The target is the mRNA-degrading endonuclease RelE of the RelBE toxin-antitoxin system, from Pseudonocardiaceae.

Target sequence: MTKLNHDASPSAYGVRMSEQAEKGLKQLRPERLADTAMSFIWNDLPSDPTEYGDYGRKLHGALTGKYSAKRKKFRIVYRITSNPDMIEILEIHPR

Starting binder: HNKFSKREIEELEEEVEEIMDELHKYEDKNDEKFWQIEDKLESLLKKTSSPKLKKIIKKLLSKVDKEEEKFAKEINKDFREAHEIHEEIEELKQ

Structure prediction before any mutation:
């Protein structure tokens, strides 16, 4: 389990990567897209991963309870949990 | 509390889903335009040997990237509003 990576900010979330998400990240091309995805996941999304932040969207149907975020030529699917505030990155795909 | 018939609620649901589909199409169309512009500028950057021209092309790429990010944030607000309407319709089913 990934440690909480942020100071005690009210809007900061920790990040954890699933095995499937790590595989998807490694498969992104060109390699700089994977670098962009890493930066987004660790530096941008955690400030507010909810639908009220800049990036997150709630999903519907079979994916109810999950979120997605799209940037550049990638998208991610994730869950938000609390106590502690965490983002669980579930999938990373090209667009 | 609920003044709407089952048929009316189903019609509202269909309308919101159509709006969300239109937002997805709009997003995809605009994202493709940003990517096409970026691809052309990156191609020019690779073909150019002039340091002055490389600097100008990199500045243009940075401006396009900033506009792309601005669009992404704006469309996400539109999706949030559509989702809020969807949630209100779901509440009418109860």
């Amino acid at each position: 389990m990934t440690k909480l990576n942020h100071d005690a900010s009210p809007s900061a979330y920790g990040v954890r990567m699933s095995e499937q998400a790590e595989k998807g990240l490694k498969q992104l091309r060109p390699e700089r897209l994977a670098d962009t995805a890493m930066s987004f996941i660790w530096n941008d999304l955690p400030s507010d991963p909810t639908e009220y932040g800049d990036y997150g969207r709630k999903l519907h149907g079979a994916l109810t309870g999950k979120y997605s975020a799209k940037r550049k030529k990638f998208r991610i699917v994730y869950r938000i949990t609390s106590n502690p505030d965490m983002i669980e990155i579930l999938e990373i795909h090209p667009r | 509390h609920n003044k709407f018939s089952k048929r009316e609620i189903e019609e509202l649901e269909e309308e919101v889903e159509e709006i969300m589909d239109e937002l997805h199409k709009y997003e995809d169309k605009n994202d493709e335009k940003f990517w096409q512009i970026e691809d052309k500028l990156e191609s020019l950057l690779k073909k150019t040997s002039s340091p002055k021209l490389k600097k100008i092309i990199k500045k243009l790429l940075s401006k396009v990237d900033k506009e792309e990010e601005k669009f992404a944030k704006e469309i996400n607000k539109d999706f949030r509003e559509a989702h809020e309407i969807h949630e209100e319709i779901e509440e009418l089913k109860q």

All structures and binding changes here are computed predictions, not observations.

The first trial pairs Glu42Arg in the binder's first helix with Phe79Leu in its second. Glu42 grazes target Arg32, and Phe79 rests against target Arg57. Compared with the incumbent, for now the starting design, the variant shows a large loss of predicted affinity. No reliable pose emerges, so contacts cannot explain why.

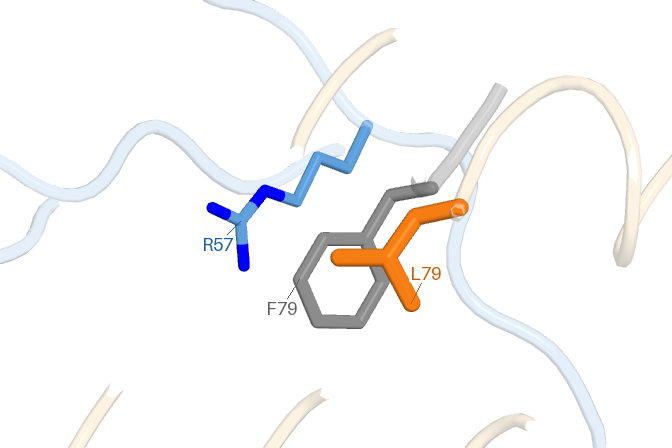
Phe79Leu near Arg57, with the old side chain gray, the new one orange and the target blue. In every panel, a dashed line is a polar contact in that particular model; the text follows the consensus of the predictions, so the two can differ.

Next come Asp65Met, Asn76His and Phe79Met, all in helix 2. Asp65 forms a salt bridge with target Lys72, while Asn76 hydrogen-bonds to target Arg57 and the Gly56 backbone. The variant shows reduced binding in the model. Met65 finds no steady partner, Met79 only brushes Arg57, and His76 bonds to the target's Gly53 backbone instead. Lost charge pairing probably contributes.

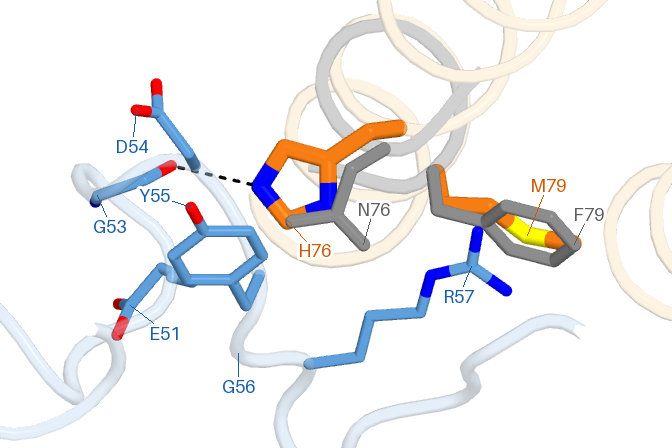
Asn76His and Phe79Met beside target Gly53 to Arg57.

Trp35Ala trims a helix 1 ring lying against target Lys72, Lys73 and Arg95, and His83Asn replaces a helix 2 residue touching target Lys58 and His60. With both applied, predicted binding stays about flat. Ala35 has no steady contact, but Asn83 keeps a hydrogen bond to His60. The big tryptophan appears dispensable.

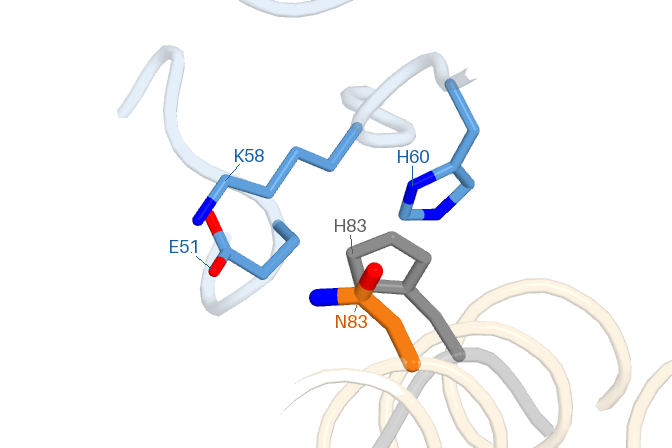
His83Asn with target Glu51, Lys58 and His60.

Met20Phe and Glu42Gln alter helix 1 residues that only skim target His60 and Arg32, respectively. This form is predicted to grip the target more tightly, and becomes the incumbent. Phe20 settles against His60, while Gln42 has no steady partner. Ring-against-ring contact is a plausible reason, though the mutations are not tested separately.

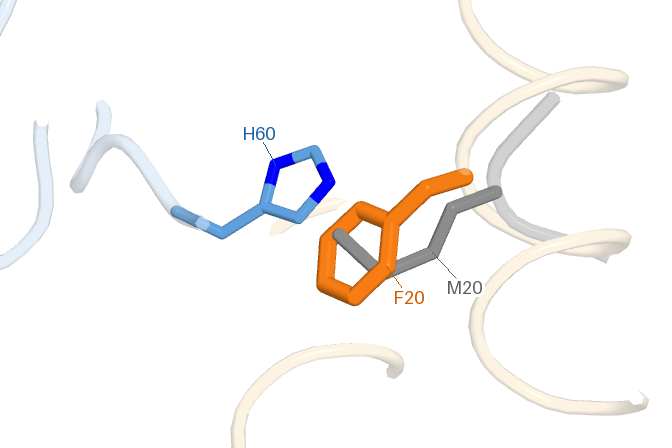
Met20Phe at target His60, with the old binder laid onto the new pose.

Glu38Trp removes a salt bridge to target Lys72. It comes with Arg80Met, in helix 2, where the arginine lies against target Glu51 and Tyr52 and hydrogen-bonds to the Glu51 backbone. If these go ahead, the incumbent is expected to be the far better binder. The pose changes, taking Trp38 to target His60 and Met80 to target Pro94. The polar originals may help hold the binder in register.

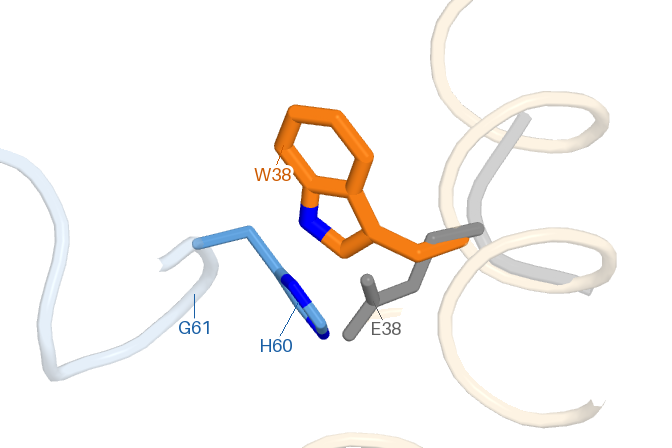
Glu38Trp near target His60 and Gly61, with the old binder laid onto the new pose.

The next trial combines Asp31Leu, Trp35Ala and His86Tyr. Asp31 pairs with target Arg95, Trp35 now only grazes that residue, and His86 in helix 2 has no steady partner. Against the incumbent, this binder gains predicted affinity, and all three mutations are kept. Leu31 nestles among target Lys70, Arg71, Lys72 and Arg95, Ala35 touches target Lys73, and Tyr86 meets target His60. Lysine and arginine have long hydrocarbon stems, which probably suit leucine.

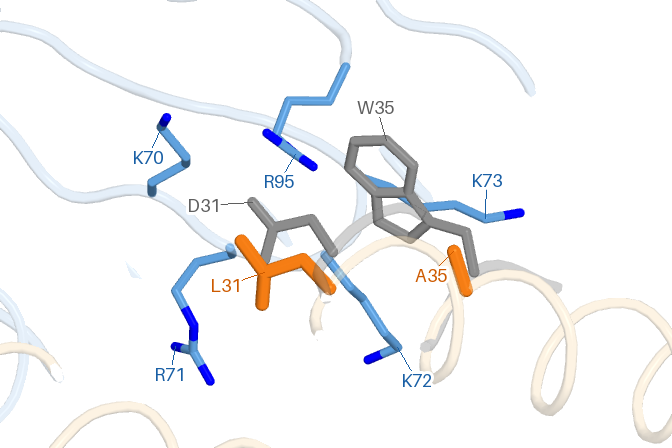
Asp31Leu and Trp35Ala with target Lys70 to Lys73 and Arg95, the old binder laid onto the new pose.

Glu32Asp and Glu38Asp shorten two helix 1 acids, the first without a steady partner and the second bridging to target Lys72. Glu69Lys reverses a helix 2 charge that pairs with target Arg71 but sits near target Asp44. The variant shows improved computed binding and takes over as incumbent. Asp32 bridges to target Arg95, Asp38 still touches Lys72, and Lys69 pairs with Asp44. Turning repulsion into attraction likely helps, although the credit cannot be divided.

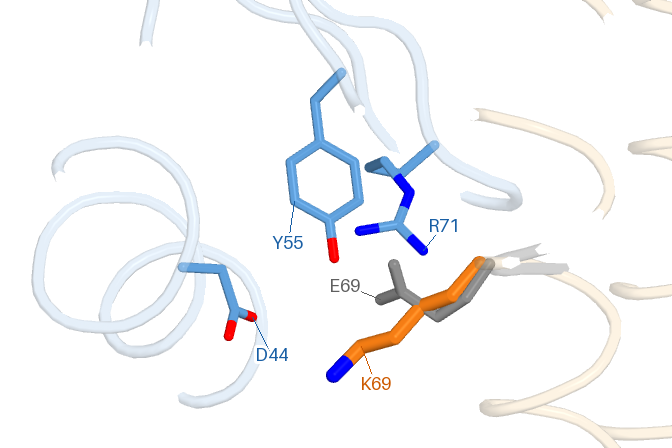
Glu69Lys among target Asp44, Tyr55 and Arg71.

Lys73Phe, Asn76Glu and Arg80Leu change the binder residues facing the target loop from Glu51 to Arg57. Lys73 touches that loop's Asp54, and Asn76 and Arg80 hydrogen-bond to its backbone. With these applied, predicted binding drops sharply. In a different pose, Phe73 has no steady contact, Glu76 pairs with target Lys70 and Arg95, and Leu80 moves to target Pro94 and Arg95. The new salt bridges apparently cannot replace the hold on the loop.

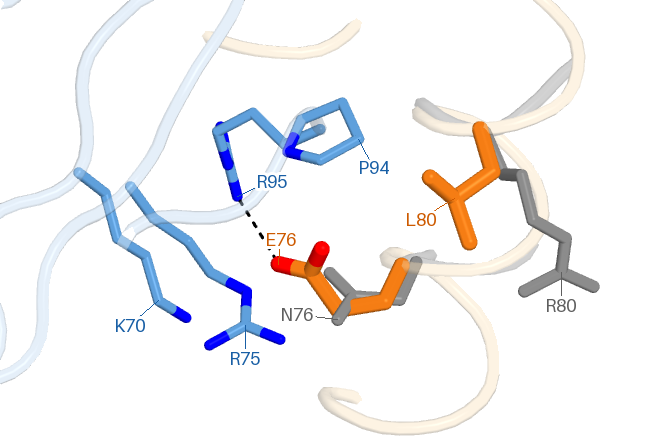
Asn76Glu and Arg80Leu near target Lys70, Arg75, Pro94 and Arg95, with the old binder laid onto the new pose.

Glu17Lys and Phe20Tyr alter helix 1 residues touching target His60, Glu17 through a hydrogen bond. Phe79Leu joins them, opposite target Arg57. This form is modelled to hold the target less tightly. Leu79 still reaches Arg57, but Lys17 and the binder's Tyr86 lose His60, and Tyr20 scarcely reaches it. The cluster around that histidine seems to matter.

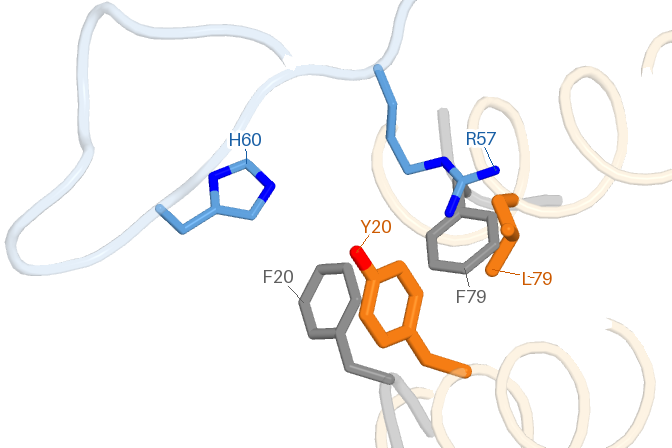
Phe79Leu and Phe20Tyr with target Arg57 and His60.

Glu68Met replaces a helix 2 acid bridging to target Arg71 and Lys72, while Arg80Pro changes the partner of target Glu51 and Tyr52. With these changes, the incumbent is predicted to remain far ahead. Met68 touches the same residues without pairing charges, and Pro80 touches Glu51 without the hydrogen bond. Proline may also distort the helix.

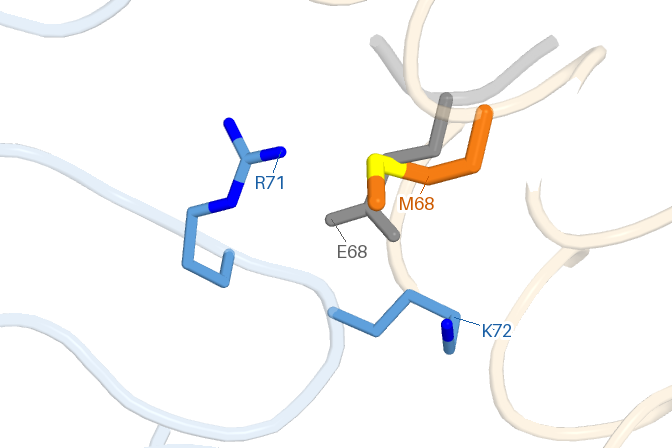
Glu68Met beside target Arg71 and Lys72.

Leu31Phe, Asp32Glu and Asp39Asn all fall in helix 1. Leu31 sits among the target's basic side chains, while Asp32 and Asp39 pair with target Arg95 and Lys73, respectively. Relative to the incumbent, predicted affinity falls steeply. The pose changes, and none of the new residues makes steady contact. Phenylalanine may be too bulky here, and asparagine lacks the charge for a salt bridge.

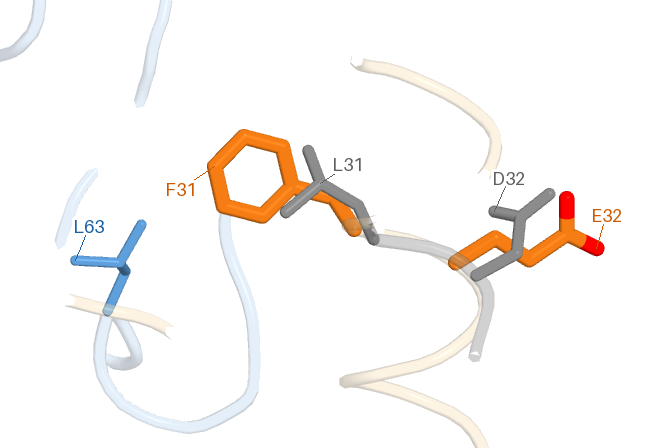
Leu31Phe and Asp32Glu near target Leu63, with the old binder laid onto the new pose.

Ala35Leu enlarges a residue against target Lys72 and Lys73. Arg80His changes the link to target Glu51, and Glu87Ile removes a helix 2 salt bridge to target Lys58. The variant shows greatly reduced binding in the model. Leu35 has no steady contact, His80 shifts to target Arg95, and Ile87 meets target Arg29. Helix 2 seems to have lost its usual anchors.

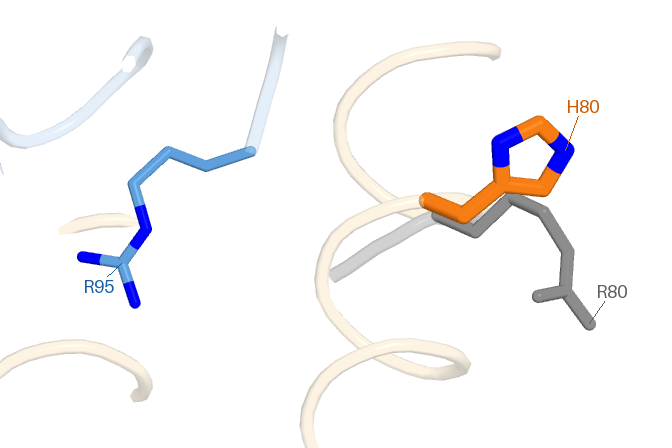
Arg80His at target Arg95, with the old binder laid onto the new pose.

Another trial brings Asp28Thr, Phe79Met and Tyr86Phe. Asp28, in helix 1, bridges to target Lys70 and Arg95, while Phe79 and Tyr86 touch target Arg57 and His60, respectively. Apply these, and binding is expected to fall a long way. Met79 keeps its contact, but Thr28 only brushes Arg95 and Phe86 leaves His60. The missing charge and hydroxyl are both plausible causes.

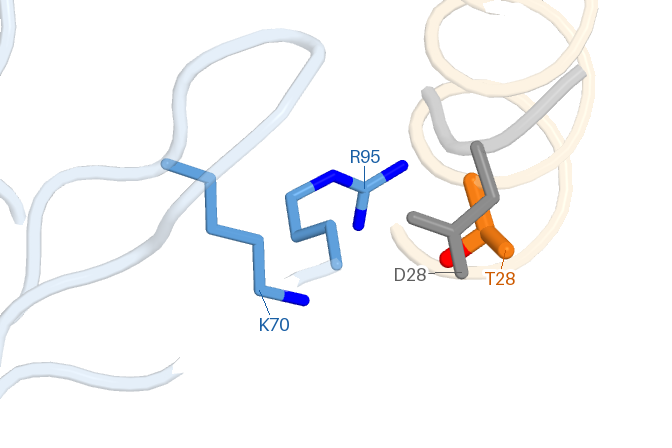
Asp28Thr with target Lys70 and Arg95.

Ala35Arg, Glu68Ala and Phe79Leu follow. Ala35 and Glu68 contact the target's basic stretch from Arg71 to Lys73, and Phe79 contacts target Arg57. This form has a far weaker predicted grip, with no dependable pose. Adding a positive charge and removing a negative one beside that stretch could be responsible.

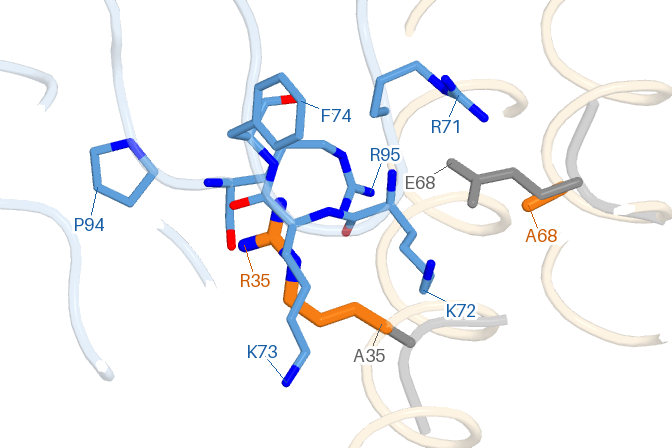
Glu68Ala and Ala35Arg near target Arg71 to Phe74 and Arg95, with the variant laid onto the earlier pose.

Glu27Lys reverses a helix 1 charge paired with target Arg57 and Lys70. Asp65Pro and Lys69Gln replace the salt-bridge partners of target Lys72 and Asp44, respectively. If these go ahead, the incumbent should bind far better, according to the model. No trustworthy pose is found, but charge repulsion and a proline within helix 2 are reasonable suspects.

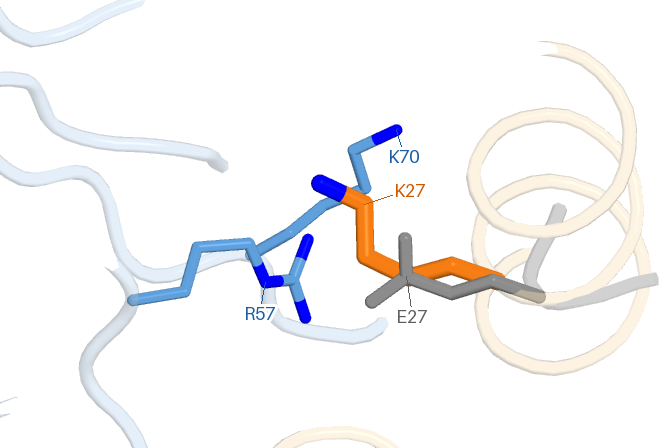
Glu27Lys near target Arg57 and Lys70, with the variant laid onto the earlier pose.

Leu31Arg changes the leucine among the target's basic side chains, alongside Arg80Ile, opposite target Glu51 and Tyr52, and Glu87Asp, which shortens the partner of target Lys58. Compared with the incumbent, this binder suffers a large loss of predicted affinity. Its pose is uncertain, though Arg31 would probably face repulsion and Ile80 has no hydrogen-bonding side chain.

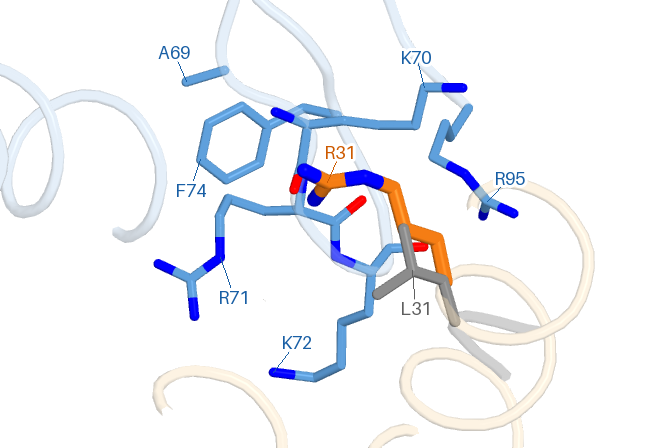
Leu31Arg near target Lys70 to Lys72 and Arg95, with the variant laid onto the earlier pose.

The best design carries Met20Phe, Asp31Leu, Glu32Asp, Trp35Ala, Glu38Asp, Glu42Gln, Glu69Lys and His86Tyr. It is predicted to bind far better than the start, with a confidently modelled interface.

Final binder: HNKFSKREIEELEEEVEEIFDELHKYEDKNLDKFAQIDDKLQSLLKKTSSPKLKKIIKKLLSKVDKEEKKFAKEINKDFREAHEIYEEIEELKQ

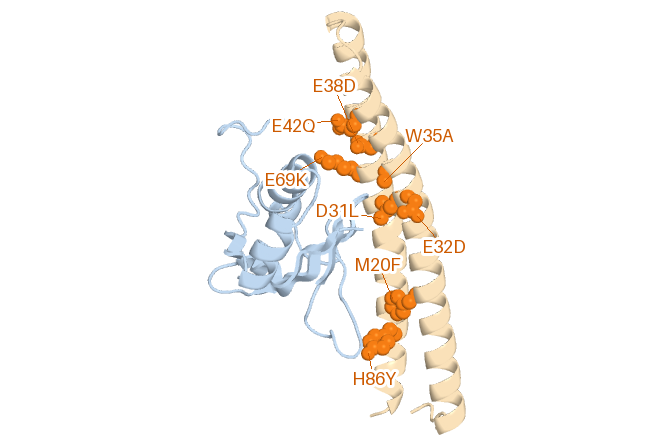
The final complex, with the target pale blue, the binder pale orange and the changed side chains as orange spheres.

The predictions favor a binder that meets the target's basic patch, Lys70 to Lys73 plus Arg95, with acids at binder positions 27, 28, 32, 39, 65 and 68. Among these they favor leucine at 31, and alanine is enough at 35. Lysine at 69 suits target Asp44, and glutamate at 87 suits target Lys58. The binder's Asn76 and Arg80 hydrogen-bond to the backbone of the target's Glu51 to Arg57 loop, while its Glu17, Phe20, His83 and Tyr86 gather around target His60.

The predictions disfavor new positive charges facing the basic patch, prolines in helix 2, and replacing Arg80 or Phe79. Since mutations always come in groups, these are trends across variants, and no single substitution's effect is isolated.